The target is a bacterial restriction endonuclease.

Target sequence: MQLLNLKPNHKSVTAYYQSLGKFDQINIFNESAVKVAFQNLLETCGRQFDWSLVLEWTIKRPKLKPLRVDGAVVDAFKLTHGFWEAKDEHDDLGKEVRAKLELGYPKDNILFQSPKRAILYQNGRLVLDEDITKPENLVGTLKHFFEYLPRSICS

Starting minibinder: MSEEEKEMKEKIRKIFKFFLKEEGLYIAKEDFEKILNEIAKIVYDFRKEEFSGETIDEFLGKFLFSLKNLFIRAVLRVLKEKQ

Structure prediction before any mutation:
Amino acid sequence: MQLLNLKPNHKSVTAYYQSLGKFDQINIFNESAVKVAFQNLLETCGRQFDWSLVLEWTIKRPKLKPLRVDGAVVDAFKLTHGFWEAKDEHDDLGKEVRAKLELGYPKDNILFQSPKRAILYQNGRLVLDEDITKPENLVGTLKHFFEYLPRSICS
Amino acid sequence: MSEEEKEMKEKIRKIFKFFLKEEGLYIAKEDFEKILNEIAKIVYDFRKEEFSGETIDEFLGKFLFSLKNLFIRAVLRVLKEKQ
């Protein structure tokens, strides 16, 4: 059984928060810098599953415009296991998530993330809406995201 | 189905039976065959497009870990649904 080996004091988690703290200290708090910090954390976690994070992933849809997500965790066979969509701190994440879901974004395993909040949908349902400034909540969210067992092998 | 696809599927079947024994897991034959058919098709198409220059044995050996991960996760999902 594959479980994510991650604890709140894991070096990758502390490195993530140290990056956020450094940006705040030098008043460089922009979306790209925060996004890169979370991207690195996702990549570190994905390696435990032999999954790669592929950025700017296009979700093709029959008869509809393609969708783009900031990243997809993808296995060696190019099957997707989850999607990641980052939002900036100034957005109302709940409102942005509703808008994206109304546009047809997948609900099987998608992590919507801003610097302070994460919203996770799995199997068509809202699973988590957490304050990820707390390391325990971040780790719990990542465990749900990476350990998810989908209803079908691929989509 | 081509003879090459049949050959690959039968090799994958033997590998999956080994994975079940190694993990101490059991599923019904119907569930095993469904999982096998789905994964074997995916893996065959992937090899054909990306690794057609390798023998089936070379390819399967290279991707054994990923193949096990796909299979065991599918087995665990089936077992969870039958609880």

Every structure and binding outcome here is a computed prediction, with no measurement behind it.

Q: Should the binder edits Phe65 to Leu, Ser66 to Asn and Leu67 to Ala go into affinity maturation?

A: No; predicted binding is far weaker, so the starting design remains the parent sequence. On helix 3, Phe65 and Ser66 touch the target's Asp50, while Ser66 and Leu67 touch its Phe77. The variant has no reliable placement, perhaps because this patch is reshaped.

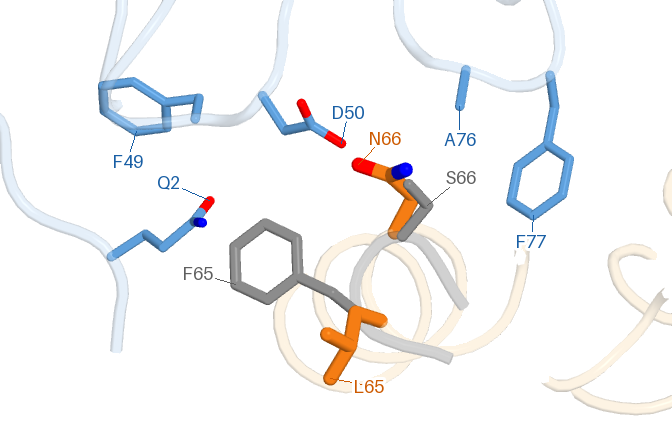
Ser66 to Asn and Phe65 to Leu, overlaid on the parent's pose near the target's Asp50 and Phe77, with old side chains gray, new ones orange and target residues blue. Dashes in these pictures mark polar contacts in a single prediction; the text follows the consensus of the predictions, so the two can differ.

Q: Do Phe59 to His, Leu67 to Ile and Ala74 to Val hurt binding?

A: Yes, predicted binding falls steeply. In the parent, Phe59 grazes the target's Phe77, Leu67 rests against it, and Ala74 meets the target's Ile153. Ile and Val branch near the backbone and may fit helix 3 poorly, but no dependable pose emerges to check this.

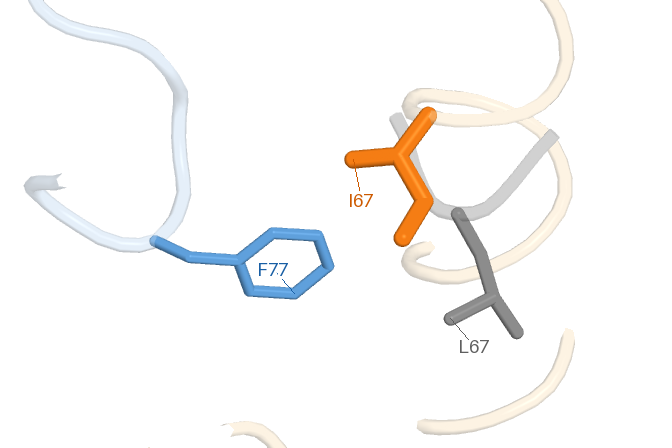
Leu67 to Ile beside the target's Phe77, overlaid on the parent's pose.

Q: What's the verdict on Ala40 to Val and Glu54 to Leu?

A: Favorable: stronger predicted binding, making this the parent sequence. Neither position, in helix 2 and the following loop, steadily touches the target. Elsewhere, Phe46 loses the target's Lys78 and Ser66 its hydrogen bond to Asp50, so contacts don't explain the gain.

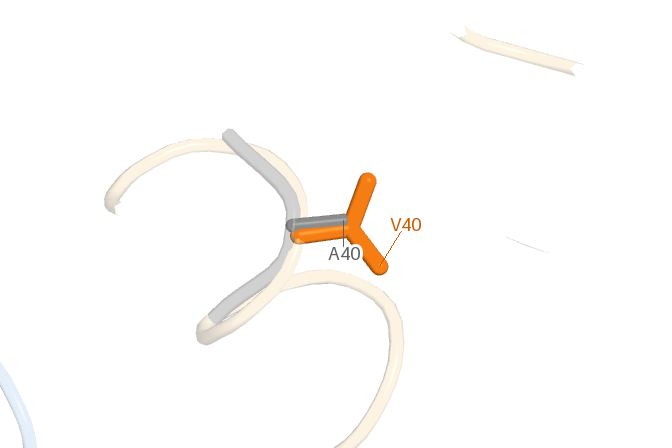
Ala40 to Val, with no target residue close enough to draw.

Q: Assume Ile12 to Met, Asn37 to Ser, Asp45 to Lys and Arg47 to Lys were introduced. Is binding predicted to drop?

A: No, it stays about level, and the parent is kept. These positions in helices 1 and 2 lack lasting target contact before and after, which may explain why even a charge reversal is tolerated.

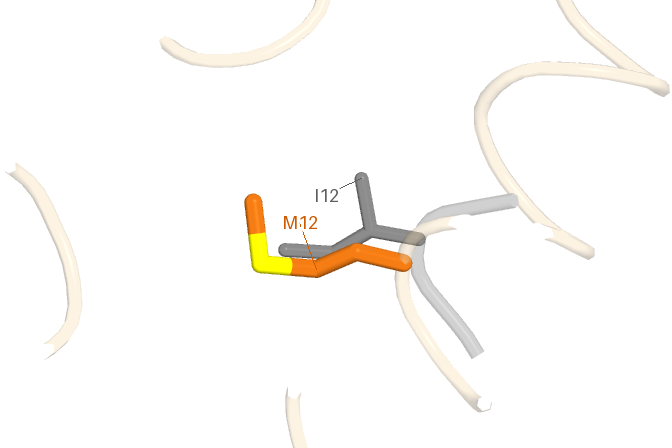
Ile12 to Met, with no target residue nearby.

Q: Are Ile42 to Val, Leu67 to Ala, Arg73 to Lys and Leu76 to Met together a gain or a loss?

A: A large predicted loss, with no trustworthy pose. Ile42, Leu67 and Leu76 ordinarily cover the target's Leu79 and Cys154, Phe77, and Met1, respectively. Arg73 lies against its Trp51 and Leu149 and hydrogen-bonds to the backbone of Phe146 and Tyr148. Smaller side chains plausibly weaken several footholds at once.

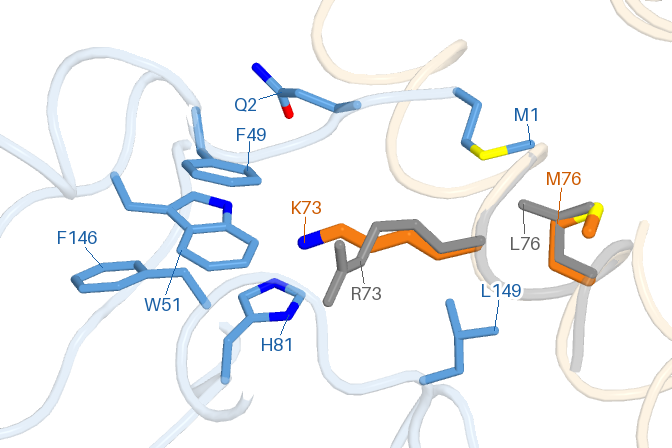
Arg73 to Lys and Leu76 to Met, overlaid on the parent's pose near the target's Met1, Trp51 and Leu149.

Q: Should Met8 to Phe, Asp45 to Asn, Phe51 to Tyr and Phe63 to His be carried forward?

A: Yes; they are predicted to boost binding and now define the parent sequence. Only position 63 touches the target, where histidine keeps Phe77 but releases Ala76. Phe46 picks up the target's Ala76 and Lys78, and Phe65 its Phe49, while Glu50 loses a salt bridge to Lys78. Better aromatic packing may help, though no single edit can be credited.

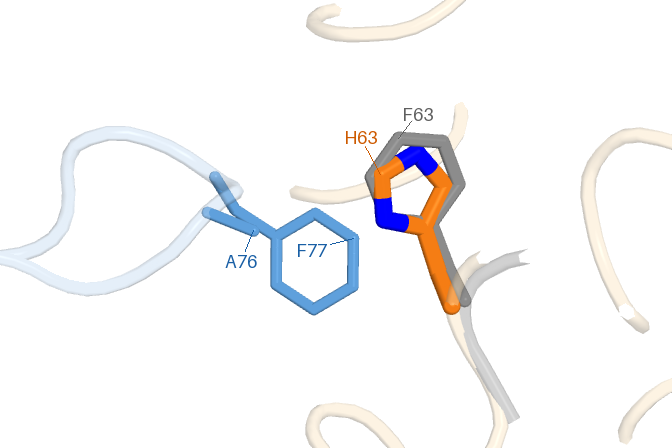
Phe63 to His beside the target's Ala76 and Phe77.

Q: Do Glu38 to Ser, Ile39 to Ser, Arg73 to Lys and Ala74 to Arg harm binding?

A: Yes, severely, by prediction, and the binder's placement becomes uncertain. Glu38, Ile39 and Ala74 surround the target's Ile153 in the parent. Two small serines and a bulky, charged arginine probably suit that greasy side chain poorly, and Arg73's backbone hydrogen bond is also at risk.

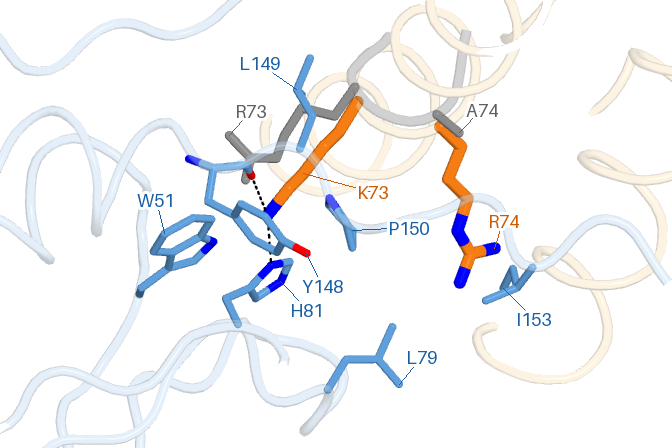
Arg73 to Lys and Ala74 to Arg near the target's Trp51, Tyr148 and Ile153.

Q: What's the verdict on Glu10 to Lys, Arg47 to Tyr and Ser66 to Arg?

A: Unfavorable: much weaker predicted binding. Positions 10 and 47 stay off the interface. Arg66 turns serine's hydrogen bond with the target's Asp50 into a salt bridge, and Glu50 regains its own with Lys78. However, Phe65 loses the target's Phe49 and Asp50, and Leu70 loses Leu79. The long arginine may displace packing worth more than those charge pairs.

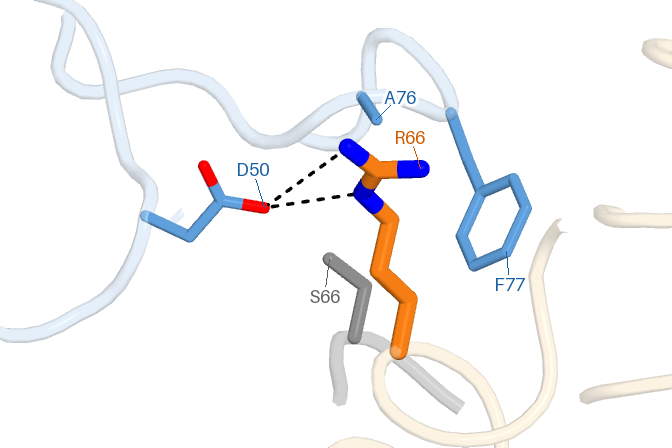
Ser66 to Arg beside the target's Asp50, Ala76 and Phe77.

Q: With Ile39 to Trp, Phe46 to Thr, Phe59 to Thr and Arg77 to Phe, is binding predicted to drop?

A: Yes, sharply, and no convincing complex forms. Threonine likely cannot match Phe46's coverage of the target's Ala76, Phe77 and Lys78, and tryptophan may crowd Ile153, which Ile39 touches. Phe59's light brush with Phe77 and Arg77's seat along the target's Leu149 to Arg151 are also at stake.

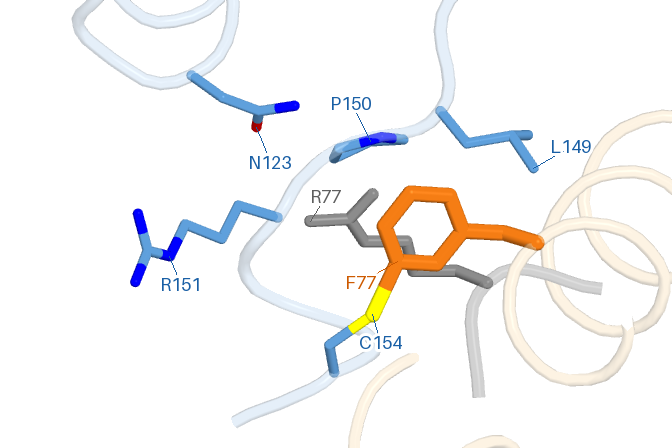
Arg77 to Phe near the target's Leu149, Pro150 and Arg151.

Q: In your view, is combining Phe46 to Ile, Ser66 to Trp and Arg77 to Leu a gain or a loss?

A: A heavy predicted loss, without a settled pose. Phe46's ring and Arg77's reach disappear again, while a very large side chain enters Ser66's spot by the target's Asp50 and Phe77. Every enlargement of Ser66 so far has fared badly, suggesting limited room, though other edits always came along.

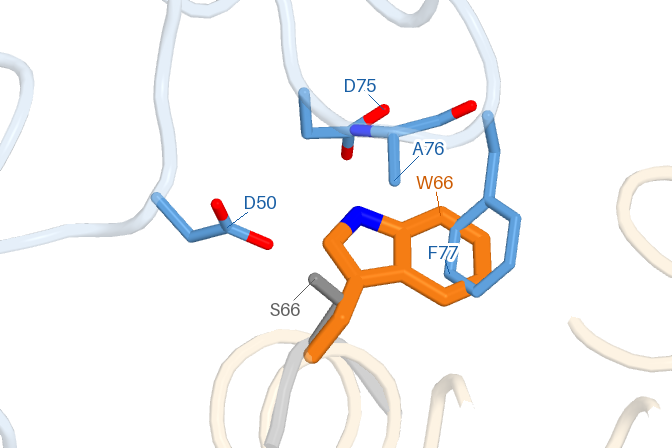
Ser66 to Trp, overlaid on the parent's pose near the target's Asp50 and Phe77.

Q: Should Phe65 to Ser and Arg73 to Lys go into affinity maturation?

A: No; they are predicted to undermine binding. Ser65 hydrogen-bonds to the target's Asp50, as Ser66 stops doing so, but gives up packing against Gln2 and Phe49. Lys73 keeps the target's Leu149 and bonds to His81, losing Met1, Trp51 and the Tyr148 backbone. The new hydrogen bonds apparently cannot replace broad, flat side chains.

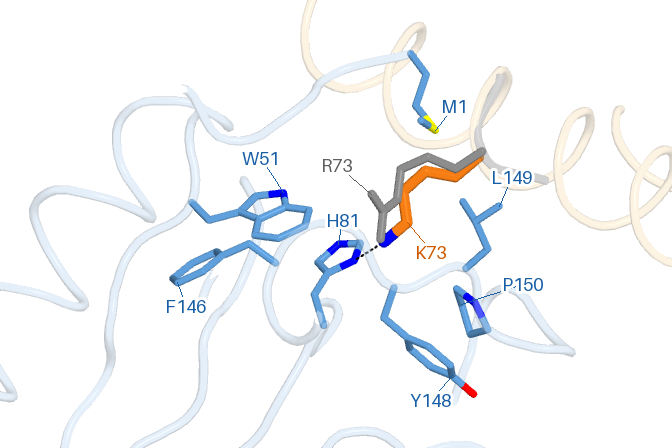
Arg73 to Lys near the target's Trp51, His81, Tyr148 and Leu149.

Q: Do Phe18 to Lys, Lys29 to Glu and Asn37 to Ser hurt binding?

A: No, they help in the prediction, and this becomes the parent sequence. These positions in helices 1 and 2 make no steady target contact in either form, so the interface offers no explanation.

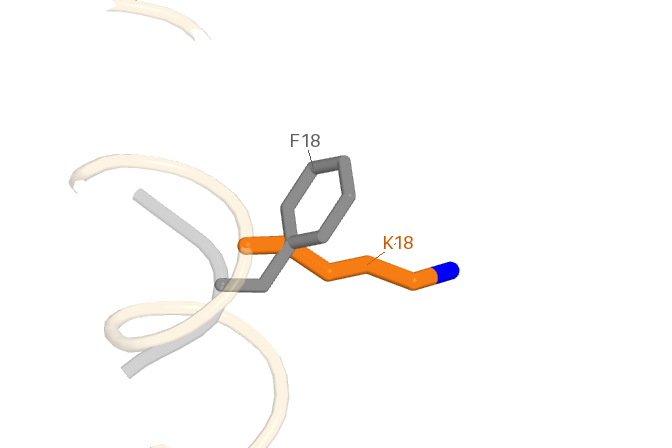
Phe18 to Lys, with no target residue within drawing range.

Q: What's the verdict on Glu23 to Gln, Phe65 to Leu and Arg77 to Leu?

A: Unfavorable: far weaker predicted binding. Position 23, in helix 1, loses only a faint touch on the target's Met1, but Leu65 abandons Gln2, Phe49 and Asp50. Leu77 still meets the target's Pro150 and Arg151, yet drops Leu149 and cannot make arginine's hydrogen bond to the Pro150 backbone. Hydrophobicity alone seems insufficient here.

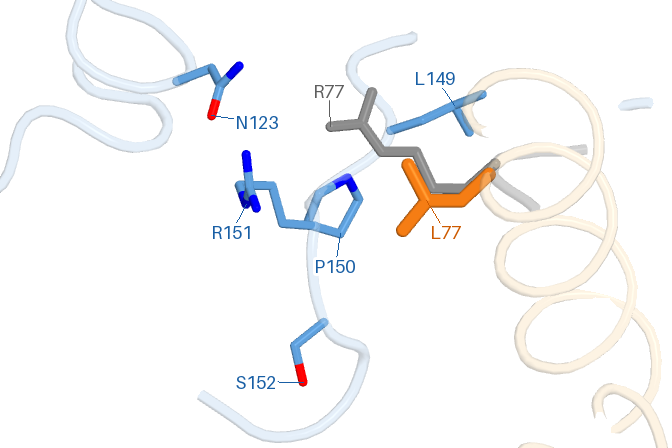
Arg77 to Leu near the target's Leu149, Pro150 and Arg151.

Q: Suppose Ile42 to Lys, Leu70 to Val and Glu81 to His were introduced. Would predicted binding drop?

A: Yes, by a lot. Lys42 loses the target's Cys154 and brings charge beside Leu79, while the shorter Val70 keeps Phe77 but no longer reaches Leu79. Poorer hydrophobic coverage probably outweighs His81's new hydrogen bond to the target's Arg151 and Glu50's restored salt bridge.

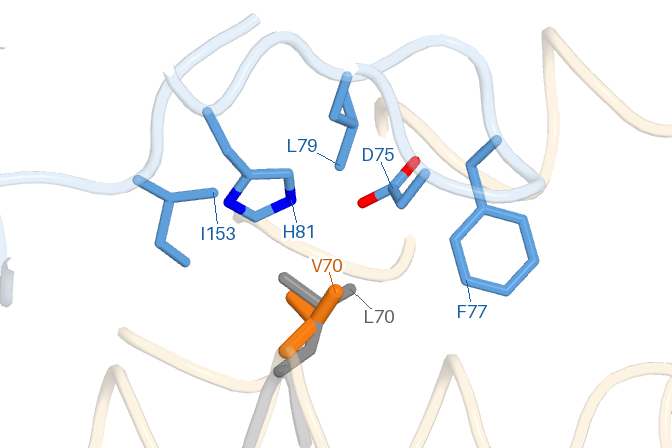
Leu70 to Val near the target's Phe77, Leu79 and Ile153.

Q: Would you call Leu67 to Ile, Arg77 to Met and Glu81 to Tyr a gain or a loss?

A: A predicted loss. Ile67 retains the target's Phe77, and Tyr81 gains Pro150, Arg151 and a hydrogen bond to the Leu149 backbone. But Met77 gives up Arg151 and the Pro150 backbone bond, while Phe46 and Ile72 lose the target's Lys78 and Met1. Arginine's hydrogen bonding may be worth its proximity to another positive charge.

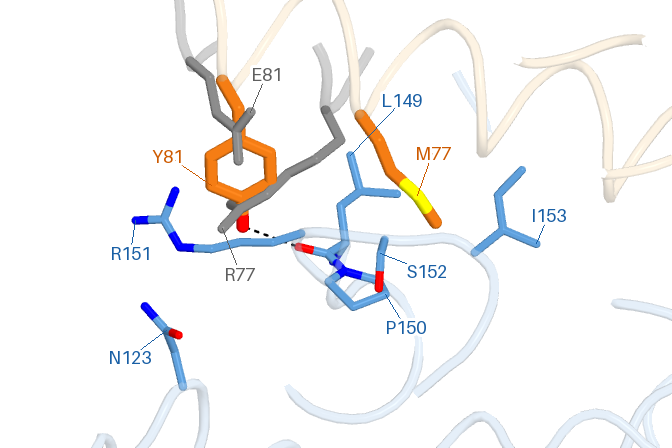
Arg77 to Met and Glu81 to Tyr near the target's Leu149, Pro150 and Arg151.

Q: Should Leu76 to Tyr and Glu81 to Lys be carried forward?

A: Yes; predicted binding improves, giving a new parent sequence. Tyr76 keeps the target's Met1, while Lys81 sits near its Arg151, an unpromising pairing of like charges. Elsewhere, Glu38 gains hydrogen bonds to the target's Ser155 and Ile39 shifts from Ile153 to Cys154, while Ser66 and Arg77 lose their bonds to Asp50 and Pro150. The rearrangement may help, but the cause is unclear.

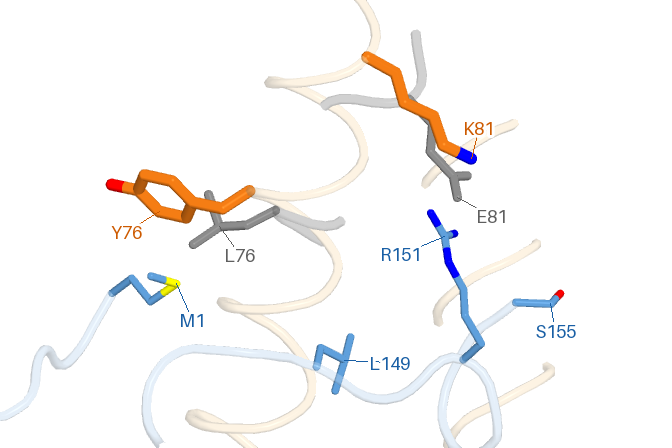
Leu76 to Tyr and Glu81 to Lys near the target's Met1 and Arg151.

That design is the best overall, combining steps 3, 6, 12 and 16, and is predicted to bind far better than the start.

Final sequence: MSEEEKEFKEKIRKIFKKFLKEEGLYIAEEDFEKILSEIVKIVYNFRKEEYSGLTIDEFLGKHLFSLKNLFIRAVYRVLKKKQ

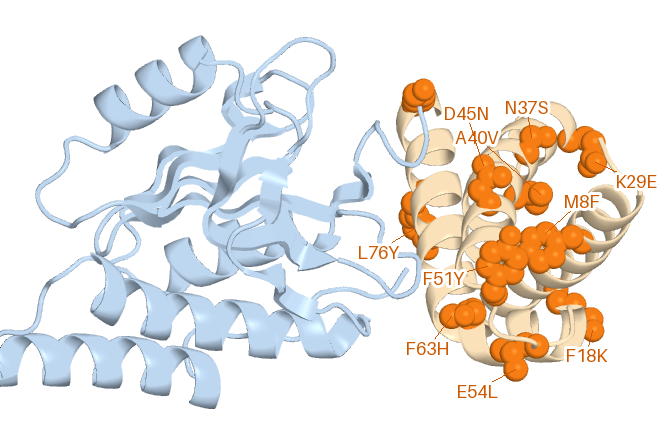
The final complex, with the target pale blue, the binder pale orange and side chains changed from the start as orange spheres.

The predictions favor close packing from helices 2 and 3 around the target's Phe77, supplied by Val43, Phe46, His63, a small Ser66, Leu67 and Leu70. The target's Leu79, Ile153 and Cys154 suit the nonpolar Ile39, Ile42, Leu70 and Ala74, with Glu38 hydrogen-bonding at the edge. Phe65 provides a ring against the target's Phe49, and Ile72 and Tyr76 cover its Met1. Arginine is favored at binder positions 73 and 77, where it both packs and bonds to the target's backbone.

Since edits always came in groups, these preferences are inferences. The predictions argue against shrinking the binder's hydrophobic anchors, putting charge at 42 or 74, enlarging Ser66, replacing either arginine, or trading packing for a new salt bridge.